The target was a response regulatory domain-containing protein from Prevotellaceae. Its site was a largely helical surface, where acidic side chains lay among hydrophobic ones, and the binder was a nanobody.

Target sequence: MEKYKVLIVDDIPDNINMITEMIKDFDLDVKTTNGGKEAIELVESFKPNIILLDLMMPGVNGWDVIDYVRSKYSKTDIAIIVVSLLSNKDNIDECYELGVNDYIIKPVLKARLTSSLDAHLKNIARNAKTADVSSQN

Starting nanobody: EVQLVESGGGLVQPGGSLTLSCAASGSISSMNKVAWYRQAPGKKRELVAGIFRYGLKNYMDSVKGRFTISRDNAKNSVYLQMNSLRAEDTAVYYCAAINYASLRTFAYWGQGTLVTVSS

The two are predicted to dock like this:
């Protein structure tokens, strides 16, 4: 009964608390961090399936986290869902080009977040089933 | 502040190779991305290849498999290895160091180096 793992990264505690509350009904192993440096460390130690990622953080920012994760892991290894105030098309397009799986513009709506999370959890489960079938043949 | 100087441009025949260099006066390891752009006469400037702080690389579709971007942090330099060159690769190539600061993106630009691919 291994739970899927979600990492929430945002430098504002109120945002972390809000997102945690919005996703509480999912049966998930959730960790949170308020900085990009610790987020990168948790990618290796926690091994998240999904990262909910703020872009605008001091020091190691969300682009650094995308950069690190995608230098080592594919879109199907770890899903990245950006949650950010930045709404211009160029930022959104570049995030997708870098391998982000979804982009949610703040303020966060529960329906939008939970729909994205549900879709990516289903993709992870489907990919695991396909791999098992292939290895049996 | 970062100053960038490109070098390595020149005249080369189709199918040939060149290596472009981008030497920086300030630390480029603190920038989110260093990238090569190019601009052909009468065309808009376009991204060719980028390398990010933690090693992620991206390439425009038409250069994938032919061009390789790399970085040497000890030499504070970024390189673009260009193989199997085509006439369509003729352009002025610019190096840019880019930082995605909180509410604004900013870039430092080099002066450019000309690459001409001609038989």
């Amino acid at each position: 009964m291994e739970k899927y793992k979600v990492l929430i990264v945002d430098d504002i505690p109120d945002n972390i608390n809000m997102i945690t509350e919005m996703i509480k009904d999912f049966d998930l192993d959730v960790k949170t961090t308020n900085g990009g440096k610790e987020a990168i460390e948790l990618v290796e130690s926690f091994k998240p399936n999904i990262i909910l990622l703020d872009l605008m953080m001091p020091g190691v920012n969300g682009w650094d986290v995308i950069d690190y994760v995608r230098s080592k892991y594919s879109k199907t290894d770890i899903a990245i869902i950006v949650v950010s105030l930045l709404s211009n098309k160029d930022n959104i397009d570049e995030c997708y080009e870098l391998g982000v799986n979804d982009y949610i513009i703040k303020p966060v709506l529960k329906a939008r977040l939970t729909s994205s999370l549900d879709a990516h959890l289903k993709n992870i489960a489907r990919n695991a089933k396909t791999a098992d079938v292939s290895s049996q043949n | 502040e970062v100053q960038l100087v490109e070098s390595g441009g020149g005249l080369v025949q189709p199918g040939g190779s060149l290596t472009l260099s981008c030497a920086a006066s300030g630390s480029i390891s603190s920038m989110n991305k260093v990238a090569w752009y190019r601009q052909a006469p009468g065309k808009k400037r376009e991204l060719v290849a980028g390398i990010f702080r933690y090693g992620l690389k991206n390439y425009m579709d038409s250069v994938k498999g032919r061009f390789t971007i790399s970085r040497d942090n000890a030499k504070n330099s970024v390189y673009l290895q260009m193989n199997s060159l085509r006439a369509e690769d003729t352009a002025v190539y610019y190096c840019a160091a880019i930082n995605y600061a909180s509410l604004r993106t900013f870039a430092y630009w080099g002066q450019g180096t000309l690459v001409t691919v001609s038989s």

Each chain was numbered sequentially, without an antibody scheme. All structures and binding effects described here were computed, and none was measured experimentally.

Binding was first evaluated for Lys33→Arg in CDR1, which was predicted neither to help nor to hurt. Both side chains formed a salt bridge with target Glu94, suggesting that either positive group could serve. The starting nanobody remained the parent sequence, the best design so far.

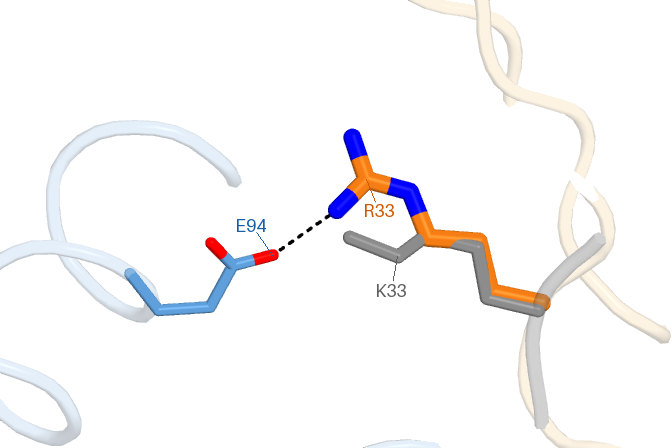
Lys33→Arg beside target Glu94, with the old side chain gray, the new one orange and the target's residues blue. Here and below, any dashes link polar atoms that lie close in one sampled model; a bond that most other predictions lack is treated as absent in the text.

With Arg53→Tyr and Leu56→His together in CDR2, the parent sequence remained by far the better predicted binder. Arg53 had formed a salt bridge with target Asp64, and Leu56 had rested against target Asp67, Arg70, Ser71 and Leu98. The variant could not be placed reliably, and the two effects could not be separated.

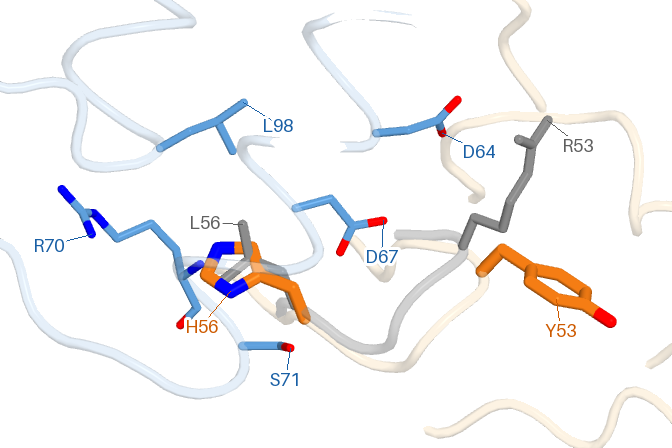
Arg53→Tyr and Leu56→His laid onto the parent's pose, with target Asp64, Asp67, Arg70, Ser71 and Leu98.

Swapping in Asn32→Gln in CDR1 gave a stronger predicted binder. Asparagine had hydrogen-bonded to target Asp64. Glutamine kept that bond, packed against the same residue and added a hydrogen bond to target Asn61, probably because its extra methylene extended the amide's reach. This design became the parent sequence.

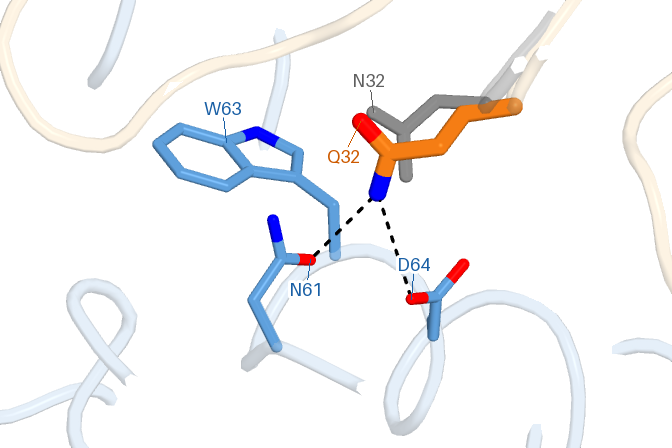
Asn32→Gln with target Asn61, Trp63 and Asp64.

When the binder took on Leu103→Thr in CDR3, its modelled engagement was preserved. Both residues only grazed target Met56, so there was apparently little packing to lose. Leu103 was kept.

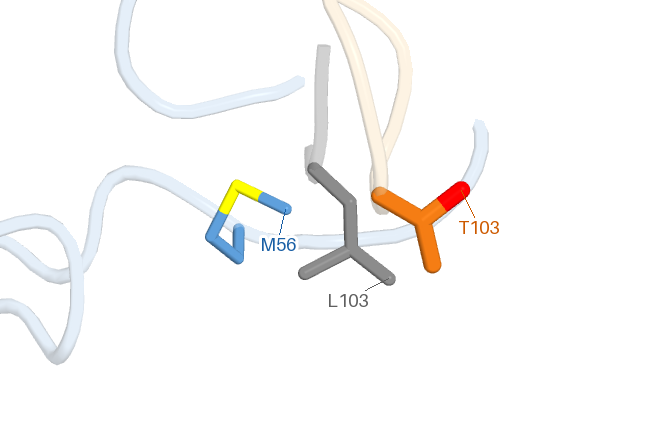
Leu103→Thr beside target Met56.

Next to the parent sequence, the Arg53→His variant was predicted to bind far worse. Arginine had supplied the salt bridge to target Asp64 and a backbone hydrogen bond to target Asp67, whereas the variant had no dependable pose. Histidine, shorter and mostly neutral, was probably unable to replace the charge pair, a limitation shared by the earlier tyrosine.

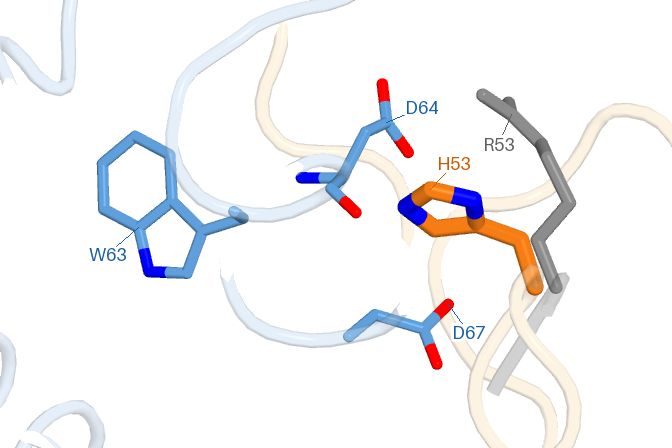
Arg53→His laid onto the parent's pose, with target Trp63, Asp64 and Asp67.

When Leu56→Lys in CDR2 and Ser102→Arg in CDR3 were introduced, computed binding was weakened. Lysine retained leucine's contacts with target Asp67, Arg70 and Leu98. Serine had only brushed target Met56 and Leu86, while arginine formed a salt bridge with target Asp11, packed against Met56 and hydrogen-bonded to its backbone. These contacts did not explain the loss, although placing lysine near the positive target Arg70 may have been costly.

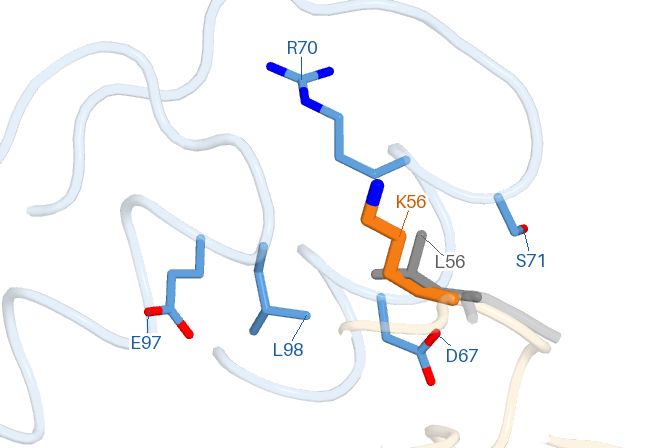
Leu56→Lys with target Asp67, Arg70, Ser71, Glu97 and Leu98.

Binding was evaluated for Gln32→Arg, which hurt it greatly in the prediction. Arginine lay against target Trp63 and gave up glutamine's hydrogen bonds to target Asn61 and Asp64. Binder Tyr100 also lost its backbone bond to Asn61 and its packing against Trp63, suggesting that the longer side chain disturbed CDR3 as well.

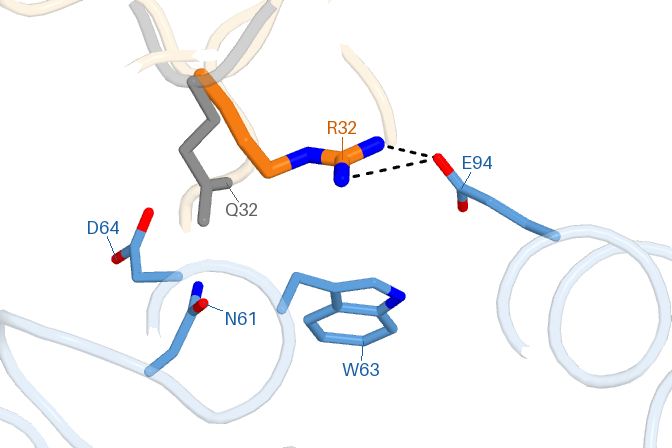
Gln32→Arg with target Asn61, Trp63, Asp64 and Glu94.

With Phe52→Met in CDR2, the parent sequence was matched in predicted binding. Methionine covered target Asp67 and Leu98 as phenylalanine had, so a large, flexible hydrophobic group seemed able to replace the ring. Binder Tyr54 gained a backbone hydrogen bond to target Ser71 without evident net benefit, and Phe52 stayed.

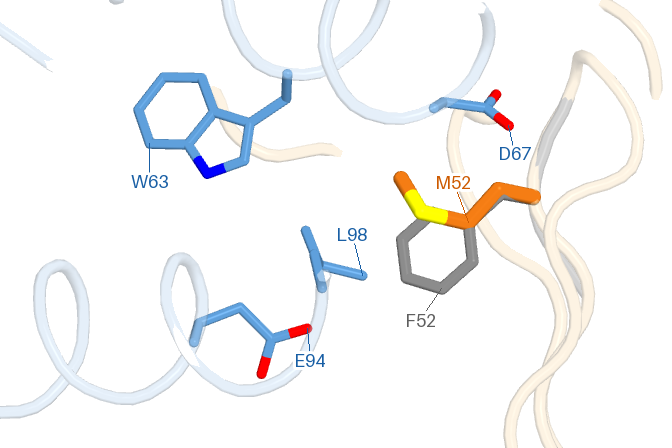
Phe52→Met with target Trp63, Asp67, Glu94 and Leu98.

Swapping in Gly55→Tyr in CDR2 and Ser102→Asp in CDR3 left a much weaker predicted binder. Gly55 had skimmed target Asp67 and Ser71, and Ser102 target Met56 and Leu86, but no reliable complex emerged for the variant. Crowding by the ring or added negative charge near an acidic surface could have been responsible.

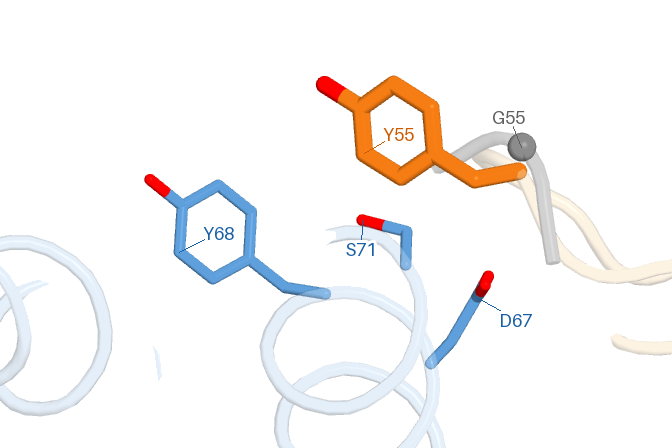
Gly55→Tyr with target Asp67, Tyr68 and Ser71.

When the binder took on Gly55→Met, its expected engagement was preserved. Like glycine, methionine made only marginal contact with target Asp67 and Ser71, and binder Tyr54 again gained a backbone bond to Ser71. The position could apparently accept a side chain, but Gly55 was retained.

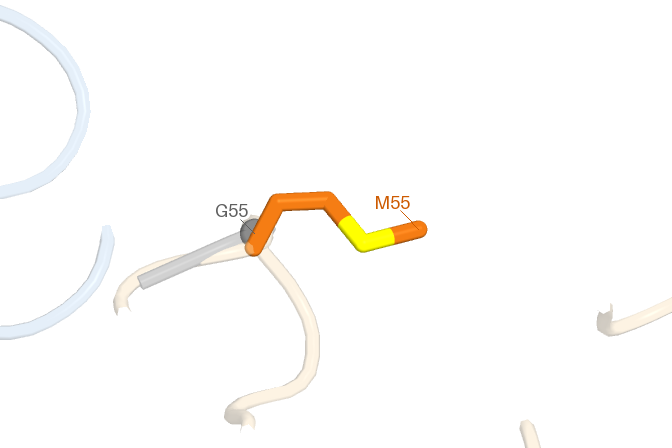
Gly55→Met, with no target residue near enough to be drawn.

Next to the parent sequence, the Asn58→Gln variant in CDR2 was predicted to bind better. Asparagine had made no steady contact, while the longer glutamine just reached target Glu94, Glu97 and Leu98. Such light contacts offered only a partial explanation. Gln58 joined Gln32 in the parent sequence.

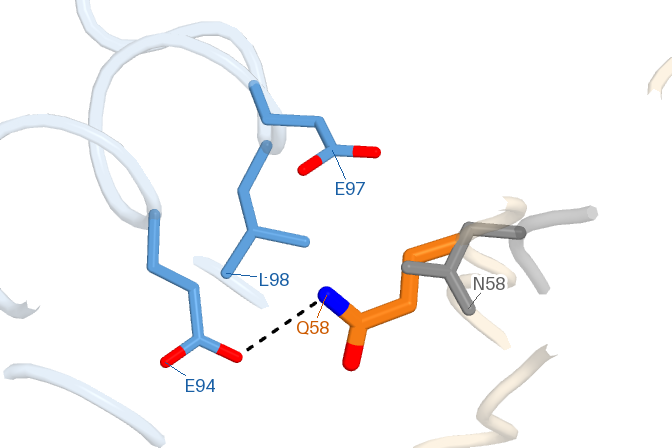
Asn58→Gln with target Glu94, Glu97 and Leu98.

When Tyr54→Phe and Leu56→Phe were introduced into CDR2, modelled binding was weakened. Phe54 still packed against target Ile40, Asp64, Asp67 and Tyr68, Phe56 still met target Asp67, Arg70 and Leu98, and the backbone hydrogen bonds persisted. The contacts left it open whether the missing hydroxyl or the bulkier residue 56 mattered.

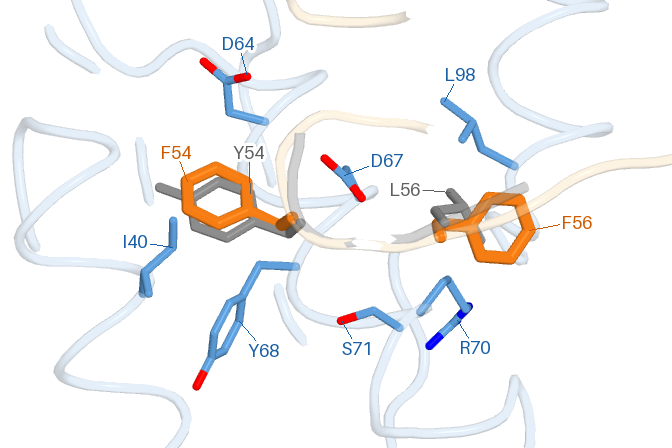
Tyr54→Phe and Leu56→Phe with target Ile40, Asp64, Asp67, Tyr68, Arg70 and Leu98.

Binding was evaluated for Leu56→Gly, which was predicted to hurt it severely. The backbone hydrogen bond to target Asp67 survived, but packing against target Asp67, Arg70 and Leu98 disappeared. This single substitution implicated leucine's side chain, which probably buried nonpolar surface on Leu98 and the stem of Arg70.

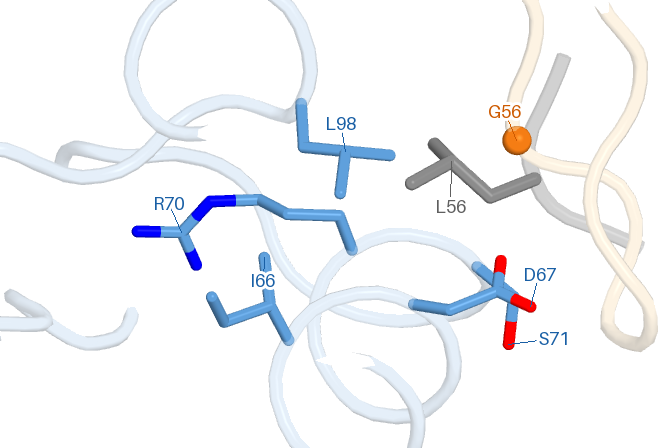
Leu56→Gly with target Ile66, Asp67, Arg70, Ser71 and Leu98.

With Tyr54→Phe and Leu56→Asn, the parent sequence remained much the better predicted binder. Phe54 kept its packing but lost the backbone bond to target Ser71. Asn56 lost its backbone bond to target Asp67 and only skimmed the patch leucine had covered. The earlier phenylalanine pair also carried Phe54, so the larger drop here pointed to the small, polar asparagine.

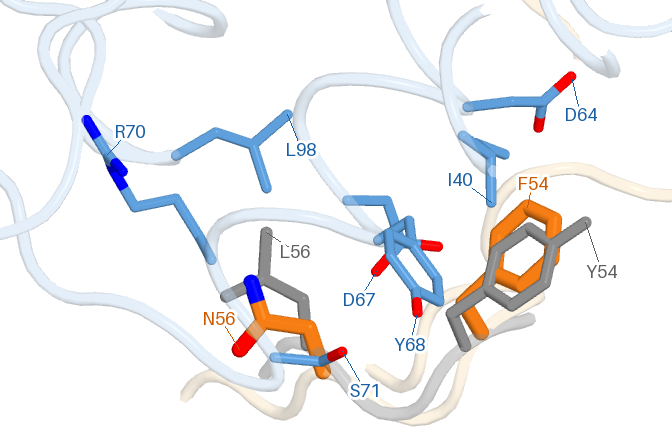
Tyr54→Phe and Leu56→Asn with target Ile40, Asp67, Tyr68, Arg70, Ser71 and Leu98.

Swapping in Phe52→Val left a far weaker binder in the computation. Phenylalanine had lain against target Asp67 and Leu98, and the variant found no trustworthy placement. Since methionine had been tolerated, hydrophobicity alone seemed insufficient, and the short, branched valine probably lacked reach.

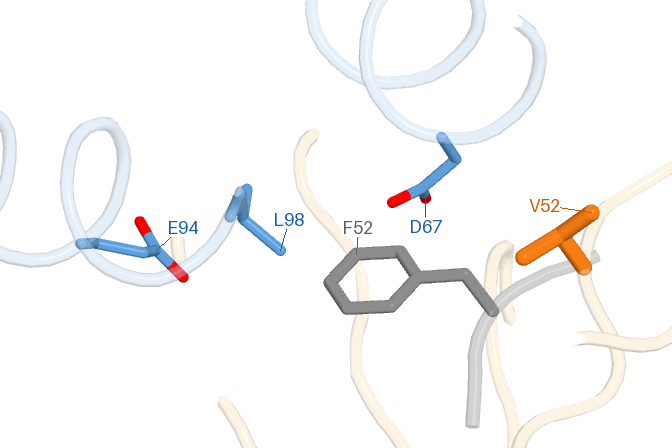
Phe52→Val with target Asp67, Glu94 and Leu98.

When the binder took on Leu56→Pro, its predicted engagement was heavily impaired. Leucine's packing and backbone bond to target Asp67 gave way to an uncertain pose. Proline has no amide hydrogen and restricts the backbone, so it may have broken that bond and distorted CDR2.

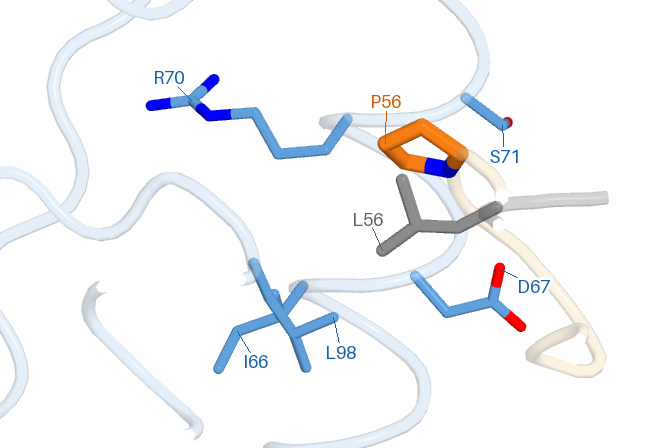
Leu56→Pro laid onto the parent's pose, with target Ile66, Asp67, Arg70, Ser71 and Leu98.

Next to the parent sequence, the variant with Ser102→Gly and Phe106→Leu in CDR3 was predicted to bind better. Serine had rested against target Met56 in this parent, whereas glycine only grazed target Met56 and Leu86. Residue 106 made no steady contact in either form, but binder Leu103 gained packing against Leu86. The loop may have settled differently, though neither substitution could be credited alone. Both were carried forward.

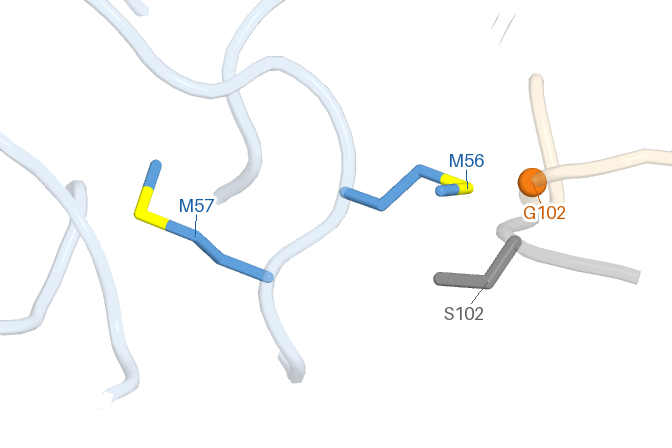
Ser102→Gly with target Met56 and Met57.

When Tyr100→Leu was introduced into CDR3, computed binding was weakened. Leucine kept the backbone bond to target Asn61 and the packing against target Trp63, but lost both the packing and the hydrogen bond with target Glu94. Binder Gln58 also came away from target Leu98. Tyrosine's ring and hydroxyl seemed suited to spanning Trp63 and Glu94, and Tyr100 was kept.

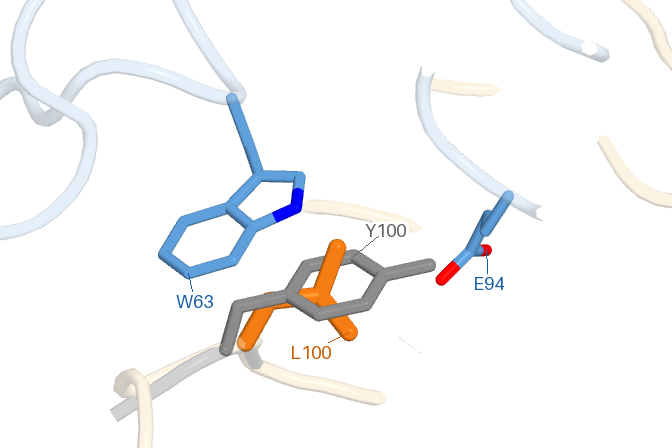
Tyr100→Leu with target Trp63 and Glu94.

The best design carried Asn32→Gln, Asn58→Gln, Ser102→Gly and Phe106→Leu. It was predicted to bind far better than the starting nanobody, with a confidently modelled interface.

Final sequence: EVQLVESGGGLVQPGGSLTLSCAASGSISSMQKVAWYRQAPGKKRELVAGIFRYGLKQYMDSVKGRFTISRDNAKNSVYLQMNSLRAEDTAVYYCAAINYAGLRTLAYWGQGTLVTVSS

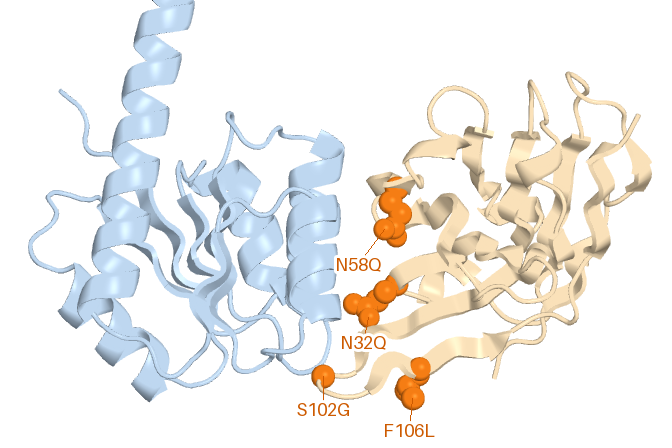
The final complex, with the target pale blue, the binder pale orange and the side chains that differ from the start as orange spheres.

Overall, the predictions favored a binder whose CDR2 backbone hydrogen-bonded to target Asp67 through residues 53 to 56. Around those bonds, they favored a long or aromatic hydrophobic residue at 52, arginine at 53 for target Asp64, and leucine at 56 against target Arg70 and Leu98. Tyr54 supplied broad aromatic packing, though it was never changed alone, and glutamine at 58 extended the contact with Leu98.

In CDR1, the predictions favored glutamine at 32 to bridge target Asn61 and Asp64, and accepted lysine or arginine at 33 for target Glu94. In CDR3, they favored Tyr100 and the Gly102 and Leu106 pair, with Leu103 against target Leu86. They argued against arginine at 32, valine at 52, histidine at 53, leucine at 100, and glycine, asparagine or proline at 56.